Scientist: The target is the bacterial sporulation initiation phosphotransferase F.

Target sequence: MPIEKLPDNTPPEAVSILIIDDDRSVREMMYEILSENGFQCLIAASGAEAIDLLKSRKGPIGGAIVDLEMRGMDGIQTFRELRRITQGMKVILMSGYHAPIQMDLLKDGFAGFLPKPFDIQNLLSIVNRIFLNR

Starting minibinder: MEINERFAEFVMKRLKELYPNIPEKEQFNIVMAMLASFAWLRDEYGGKFGEVDFEELREEFKEEFGTFFPDYLEDLFEIFKDFIKKLQEEEKEQ

Here is the predicted structure of the unmutated complex.
Amino acid sequence: MPIEKLPDNTPPEAVSILIIDDDRSVREMMYEILSENGFQCLIAASGAEAIDLLKSRKGPIGGAIVDLEMRGMDGIQTFRELRRITQGMKVILMSGYHAPIQMDLLKDGFAGFLPKPFDIQNLLSIVNRIFLNR
Amino acid sequence: MEINERFAEFVMKRLKELYPNIPEKEQFNIVMAMLASFAWLRDEYGGKFGEVDFEELREEFKEEFGTFFPDYLEDLFEIFKDFIKKLQEEEKEQ
Repeated sequence: MPIEKLPDNTPPEAVSILIIDDDRSVREMMYEILSENGFQCLIAASGAEAIDLLKSRKGPIGGAIVDLEMRGMDGIQTFRELRRITQGMKVILMSGYHAPIQMDLLKDGFAGFLPKPFDIQNLLSIVNRIFLNR
Repeated sequence: MEINERFAEFVMKRLKELYPNIPEKEQFNIVMAMLASFAWLRDEYGGKFGEVDFEELREEFKEEFGTFFPDYLEDLFEIFKDFIKKLQEEEKEQ
């Protein structure tokens, strides 16, 4: 009996990326760019919202992009909590303004860093490299 | 000292030597971006640097950092390469 082929499945599903930035313009811009380029995106305006999304989601999340300068729960705290919940999660940190280098951040294993401001090419290049292993 | 801390301190020291008046924000961005690339590259090599094609690495470095840090680009690559070579020498002594 011939076995039914399953090749009509679409290519591997888009990578789910959690975008965390309290700046609505940045969040919406990144969402649009990444979605148009084959990524499924979840957006969060705060670390607390991001953590709730991560805990409630049953499917895999390929990684996160976290703004270091958020109100409330700051980006470093958010990064550490994401990594605690999902061991080995690849996280890109982004920053447009920051104080002197913090030694605690140097000890953590973030996967990439995206300086602000960035253009579309910068965003896609780092996301492809980090989240698609290219 | 942990390898990521060693790398970050190496980069900070070399940047201050080459650019004594580098703004803190710019130094932070450079160190963070280079640290991420270093950690990624070290993982690609399985935790130890053996044979490294520095010409290929230079081209990848230029693509990654050229838009963000154009004024520092060549110096940053030399710093990156110097640290990798330092690790290669340490690996041979073991």

Nothing here is measured: all structures and effects on binding are computed predictions.

In the first trial, do A33I and A36H together make the binder bind better?

Colleague: No, predicted binding is far worse. In the binder's second helix, A33 rests against target F113, and A36 against target F110 and G112. The variant cannot be placed reliably on the target. Larger side chains may crowd this close approach, though the substitutions can't be judged separately. The starting sequence remains the working design.

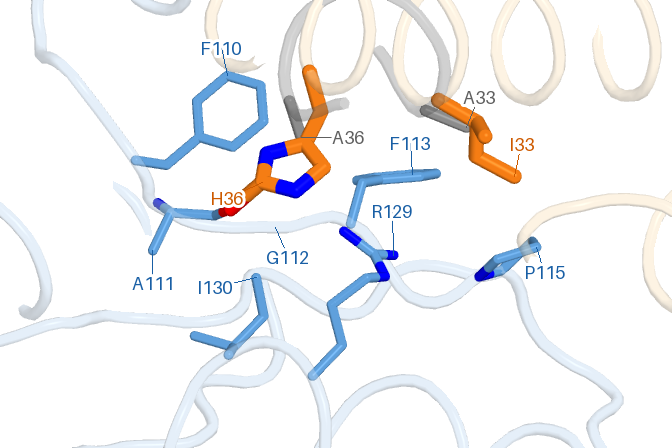
A33I and A36H near target F110, G112 and F113, with old side chains gray, new ones orange and target residues blue. These views use one predicted model apiece and draw its polar contacts as dashes; the discussion ignores those that don't recur across predictions.

Scientist: True or false: L35V would outperform the working design.

Colleague: True, it is predicted to bind better. On the second helix, leucine touches target L106 and F110, while the shorter valine keeps only L106. Binder K25 loses its packing against target G96, but binder E2 reaches target K107, and binder N4 settles against target L106 and hydrogen-bonds to its backbone. Less bulk may let the binder's N-terminal end sit closer. L35V joins the working design.

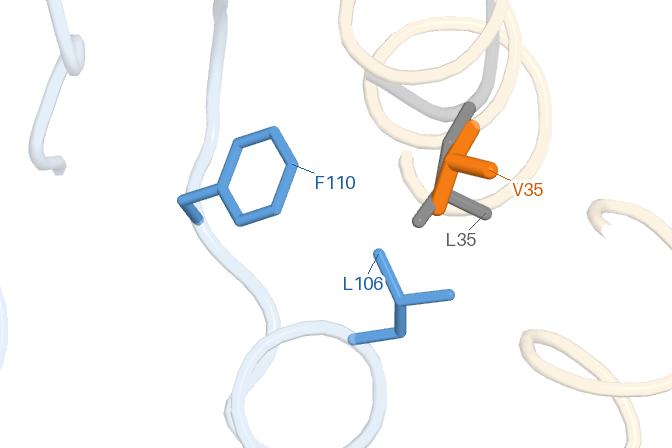
L35V beside target L106 and F110.

Scientist: Any binding benefit from F28M with A36R?

Colleague: None, the pair is a severe predicted liability. Binder F28, also on the second helix, lies against target H98, I101 and F113, and binder A36 against target F110 and G112. No dependable complex emerges for the variant. Losing a rigid aromatic ring could cost packing, and a long, charged arginine may not fit where alanine does.

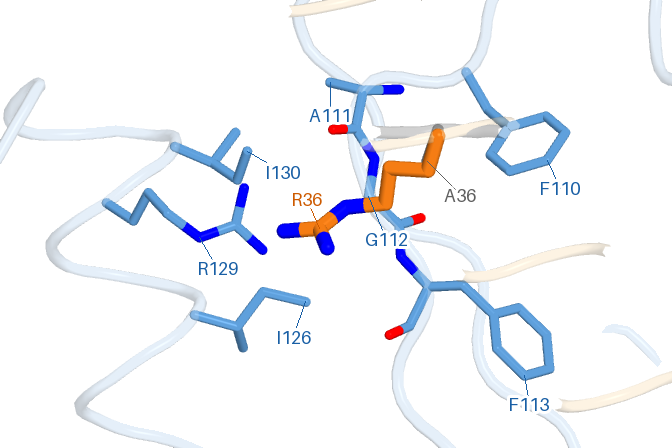
A36R near target F110, A111 and G112, with the variant overlaid on the earlier design's pose.

Scientist: Would E24I count as an affinity-maturing substitution?

Colleague: No, predicted affinity erodes sharply. On the second helix, the glutamate only grazes target H98. Isoleucine grazes target H98 and A99, and binder M32 gains contact with target L105. These contacts don't explain so large a drop, though this peripheral site may prefer a polar side chain.

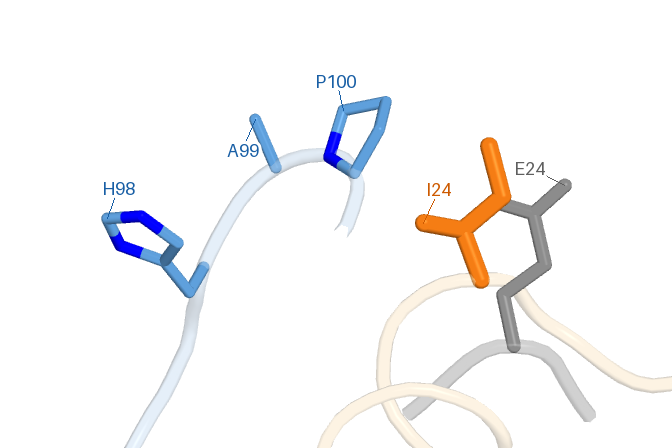
E24I beside target H98, A99 and P100.

Scientist: Does A8L improve complementarity at the interface?

Colleague: No, modelled binding worsens. This first-helix alanine just brushes target L106, whereas leucine sits against both I101 and L106. Binder E5 also reaches target L106, but binder E2 loses target K107, and binder N4 loses its packing against target L106. The larger side chain may gain local contact by displacing the start of the helix.

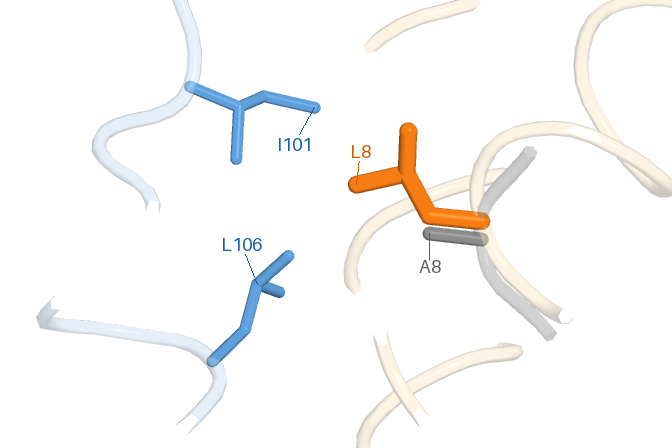
A8L near target I101 and L106.

Scientist: Quick question: do E2R and V31A make it bind better?

Colleague: No, it is expected to bind far worse. E2, in the binder's N-terminal loop, touches target K107, and V31, on its second helix, touches target I101. Neither replacement holds a lasting contact. Binder N4 also lets go of target L106, and binder F28 of target H98. Arginine could repel the lysine, and alanine could leave a hydrophobic gap, but their shares are unknown.

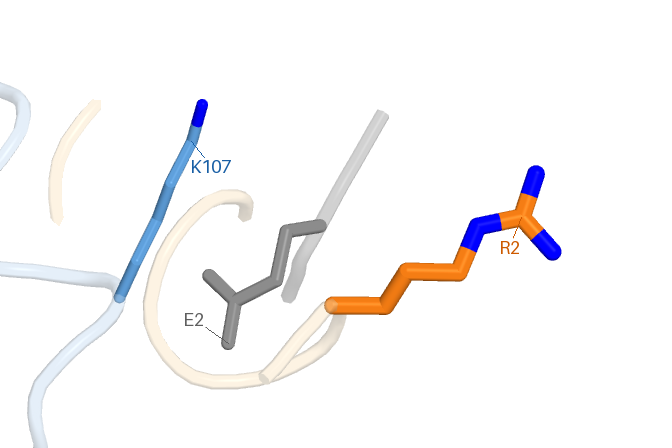
E2R beside target K107.

Scientist: True or false: a variant with E5Y and E9L would beat the working design.

Colleague: False, it is predicted to fall far short. Both first-helix glutamates lie against target M103. Tyrosine keeps that contact and adds target L106, while leucine only skims M103. Binder A8, M32 and W40 gain contact with target L106, L105 and R129, respectively, but the binder's E2 and N4 contacts disappear, including the hydrogen bond. The added hydrophobic surface apparently fails to compensate.

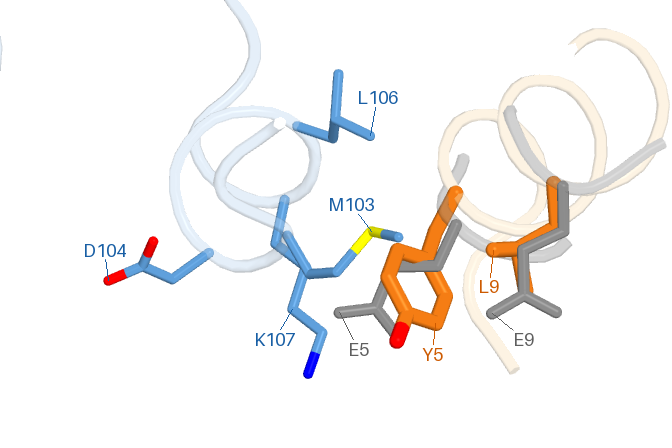
E5Y and E9L near target M103, L106 and K107.

Scientist: Is there any benefit from combining N29M, A33K, V35I and E64K?

Colleague: None, predicted binding is far poorer, and the variant has no trustworthy placement. In the working design, N29 meets target F113 and P115, A33 meets target F113, and V35 meets target L106. On the binder's third helix, E64 forms a salt bridge with target R129. Lysine there would put like charges together, and the other substitutions may crowd the second helix. None can be singled out.

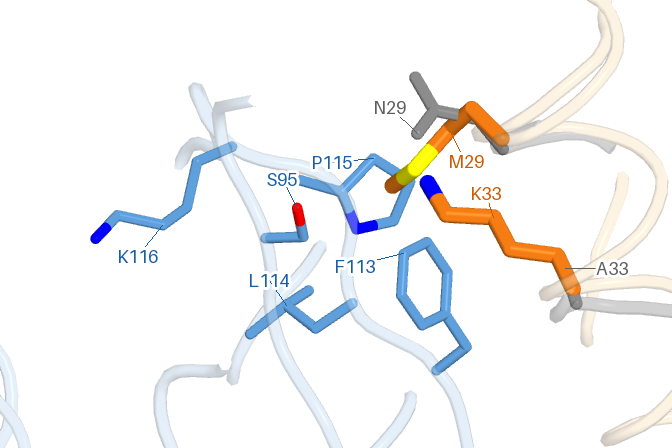
N29M and A33K near target F113, L114 and P115, with the variant superimposed on the earlier design's pose.

Scientist: Would M32V with F68N mature affinity?

Colleague: No, computed affinity falls steeply. Binder M32 reaches from the second helix to target F110 and F113, and binder F68 from the third to target L114, P115 and N122. With both replaced, the binding arrangement is uncertain. A short valine and a polar asparagine probably cannot cover these largely hydrophobic patches, though either could be responsible.

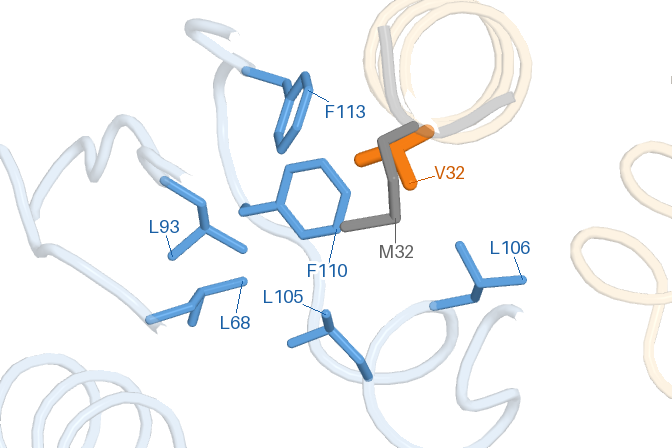
M32V near target L105, F110 and F113.

Scientist: Do E5K, E24K, V35E and F69D give a more complementary interface?

Colleague: No, modelled binding gets much worse, with no reliable complex to inspect. Beforehand, binder E5 contacts target M103 and binder V35 contacts target L106. Binder E24 lightly touches target H98, as the binder's loop residue F69 does target P115. Putting glutamate against a leucine is a plausible cost, but every substitution here alters charge, so the cause is unresolved.

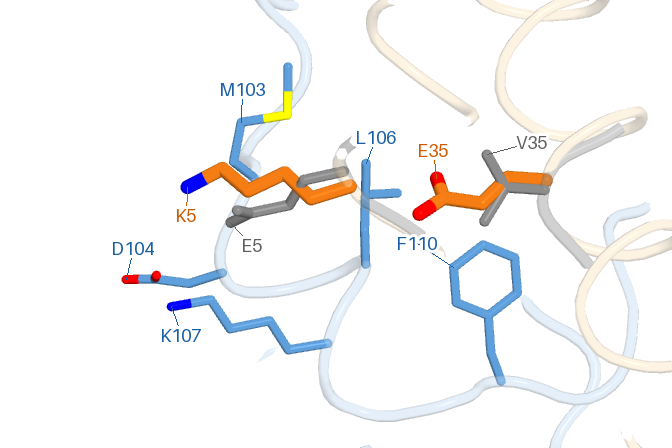
E5K and V35E near target M103, L106 and F110, with the variant laid over the earlier design's pose.

Scientist: Do W40E and T67P make the binder bind better?

Colleague: Yes, predicted binding goes up. The second-helix tryptophan only grazes target N133, whereas glutamate forms a salt bridge with target K90 and rests against target A111. On the third helix, proline gives up threonine's hydrogen bond to target N122 and just brushes N122 and S125. Binder K25 gains a hydrogen bond to the backbone of target K116. The new polar contacts may explain the gain, but neither substitution is isolated. Both enter the working design.

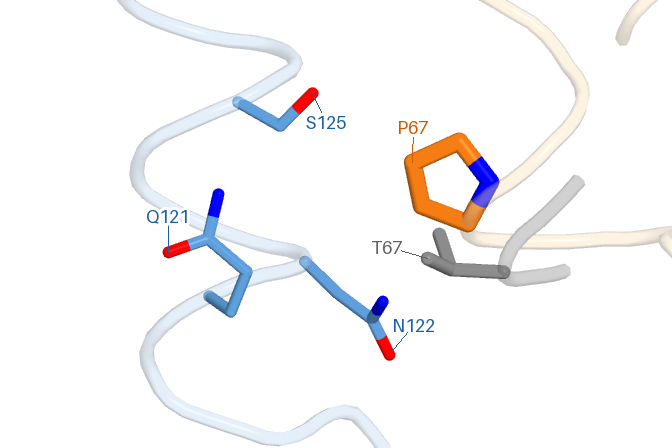
T67P beside target Q121, N122 and S125.

Scientist: True or false: E2D would outperform the working design.

Colleague: False, the two roughly tie in the predictions. Aspartate keeps the negative charge and the contact with target K107. Binder E5 gains contact with that lysine too, while binder K25 loses its hydrogen bond to target K116. The loop seems to tolerate a shorter acid, and the working design keeps E2.

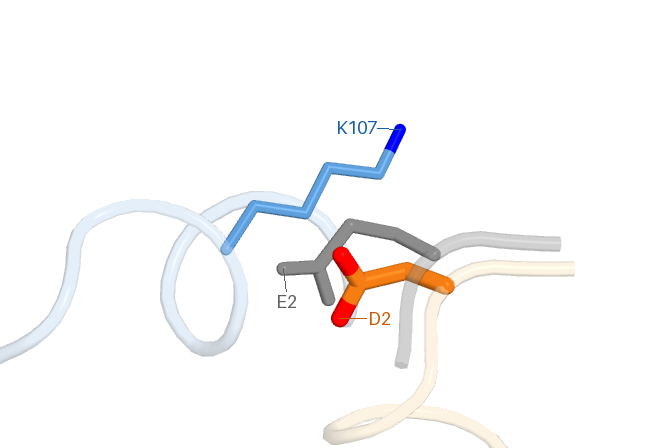
E2D next to target K107.

Scientist: Any benefit from M12F, N29D, E40R and E60Q together?

Colleague: Yes, a predicted benefit. Binder position 40 trades its salt bridge with target K90 for an arginine hydrogen bond to the backbone of target A111, keeping its packing there and adding target I130. On the first helix, F12 touches target I101 more lightly than methionine does. Binder D29 keeps asparagine's contacts with target F113 and P115. On the third helix, Q60 brushes target R129, where glutamate has no steady partner. Binder K25 loses a hydrogen bond to target G96, and binder E64 its salt bridge to target R129. Arginine's reach may help, but the credit belongs to the set, and all four are carried forward.

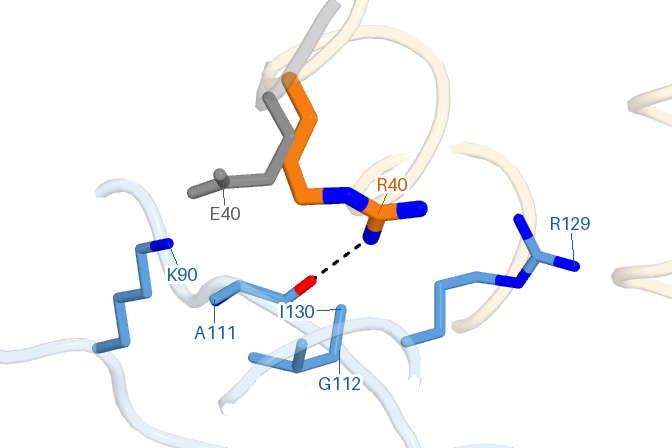
E40R near target K90, A111 and I130.

Scientist: Would F28M, A33G, R40E and E63P together be affinity-maturing?

Colleague: No, they erode predicted affinity heavily. Binder M28 keeps target H98 and I101 but swaps F113 for P100. Binder G33, like alanine, only skims target F113. Binder E40 loses arginine's hold on target A111 and merely grazes R129 and I130. At binder position 63, a faint contact shifts from target R129 to S125, and binder E64 regains its salt bridge. Glutamate at 40 features in an earlier improvement, so it is hardly forbidden. The lost ring may matter, and glycine and proline can destabilize helices.

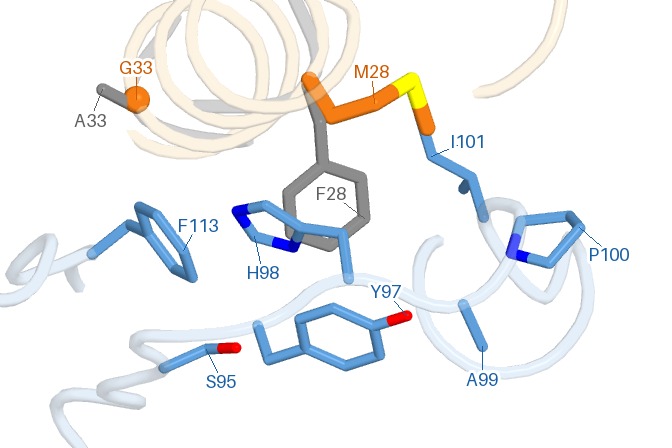
F28M and A33G near target H98, P100, I101 and F113.

Scientist: Does complementarity improve with E9L, F28V, E64R and F69L?

Colleague: No, computed binding is far worse, and the variant's position on the target is unresolved. In the working design, E9 and F69 only brush target M103 and P115, respectively. Binder F28 spans target H98, I101 and F113, which valine is probably too small to do. Binder E64 lies against target R129, which another arginine could repel. Any of these substitutions may contribute.

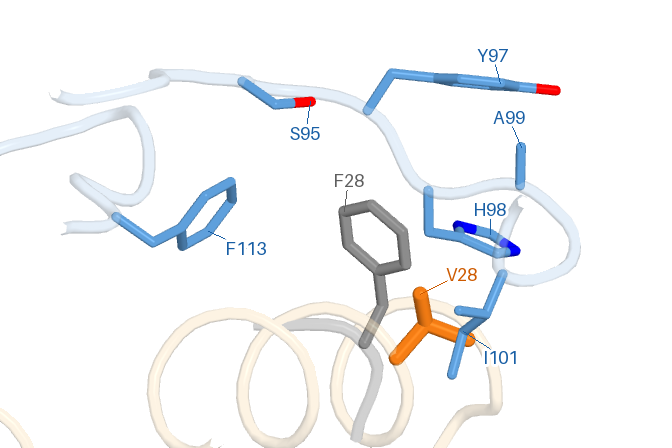
F28V near target H98, I101 and F113, with the variant overlaid on the earlier design's pose.

Scientist: Quick question: do E2A and A36Q make it bind better?

Colleague: No, predicted binding drops a long way. Binder A2 loses glutamate's contact with target K107. Binder Q36 keeps target F110 and G112, and adds packing and a backbone hydrogen bond at target A111. Binder F12 meets target I101 more fully, and E64's salt bridge returns. However, binder R40 loses its own bond to target A111, and binder N4 releases target L106. Glutamine may be competing with R40.

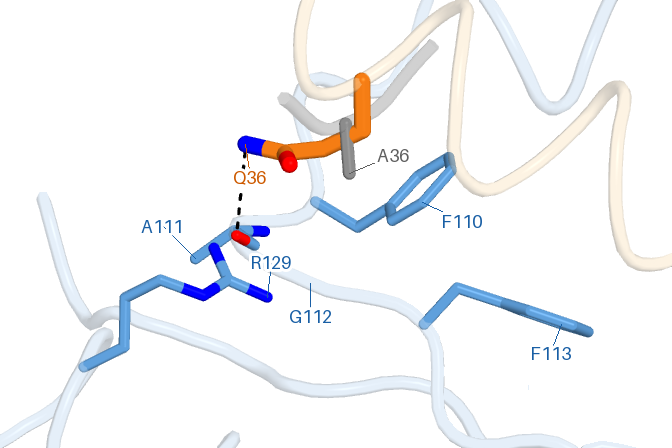
A36Q near target F110, A111 and G112.

Scientist: True or false: E2A alone would outperform the working design.

Colleague: False, predicted binding stays about the same, so E2 remains. Alanine again loses target K107, which suggests that contact is dispensable. It also points to A36Q as the main cost in the previous trial, at least in that pairing.

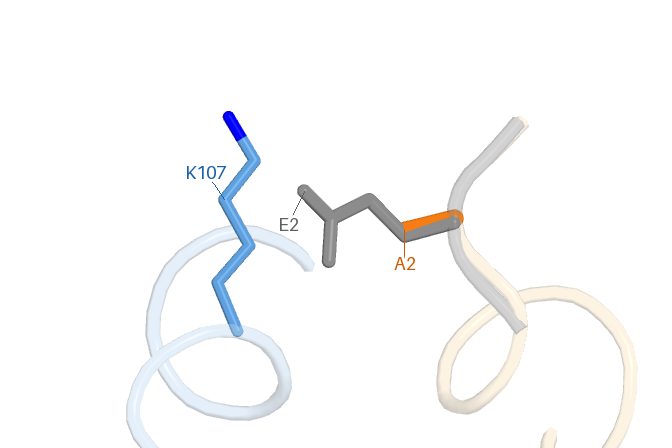
E2A beside target K107.

Scientist: Which design is best overall?

Colleague: The one carrying M12F, N29D, L35V, W40R, E60Q and T67P. It is predicted to bind far better than the start, with a confidently modelled interface.

Final sequence: MEINERFAEFVFKRLKELYPNIPEKEQFDIVMAMVASFARLRDEYGGKFGEVDFEELREQFKEEFGPFFPDYLEDLFEIFKDFIKKLQEEEKEQ

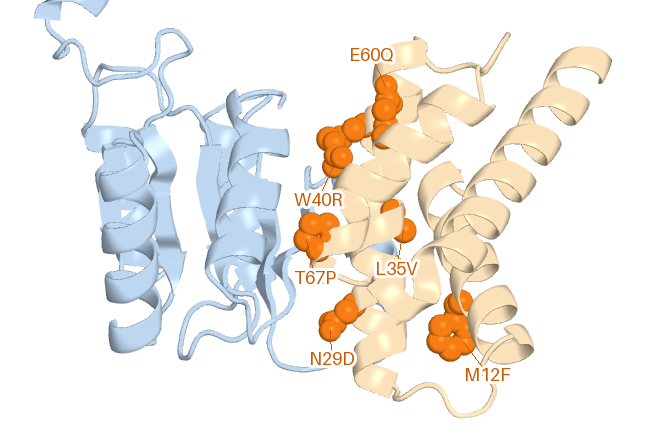
The final complex, with the target pale blue, the binder pale orange and side chains that differ from the start as orange spheres.

Scientist: So what does this target want from a binder?

Colleague: The predictions favor a closely fitted hydrophobic face on the second helix. Binder F28 offers an aromatic ring to target H98, I101 and F113, V31 adds nonpolar contact with target I101, and M32 reaches target L105, F110 and F113. From the third helix, F68 covers target L114 and P115. Support for these comes from contacts and combined substitutions. More directly, valine is favored over leucine at binder position 35, and alanine over leucine at 8. Small residues also seem to suit 33 and 36.

Around that face, the predictions favor polar partners: binder N4 for the backbone of target L106, E24 for target H98, K25 for the backbone of target K116, and R40 for the backbone of target A111. Binder position 2 accepts glutamate, aspartate or alanine. They argue against isoleucine at 24 and bulk at 36, and more tentatively against trimming the large hydrophobic side chains or placing a positive charge at 64, opposite target R129.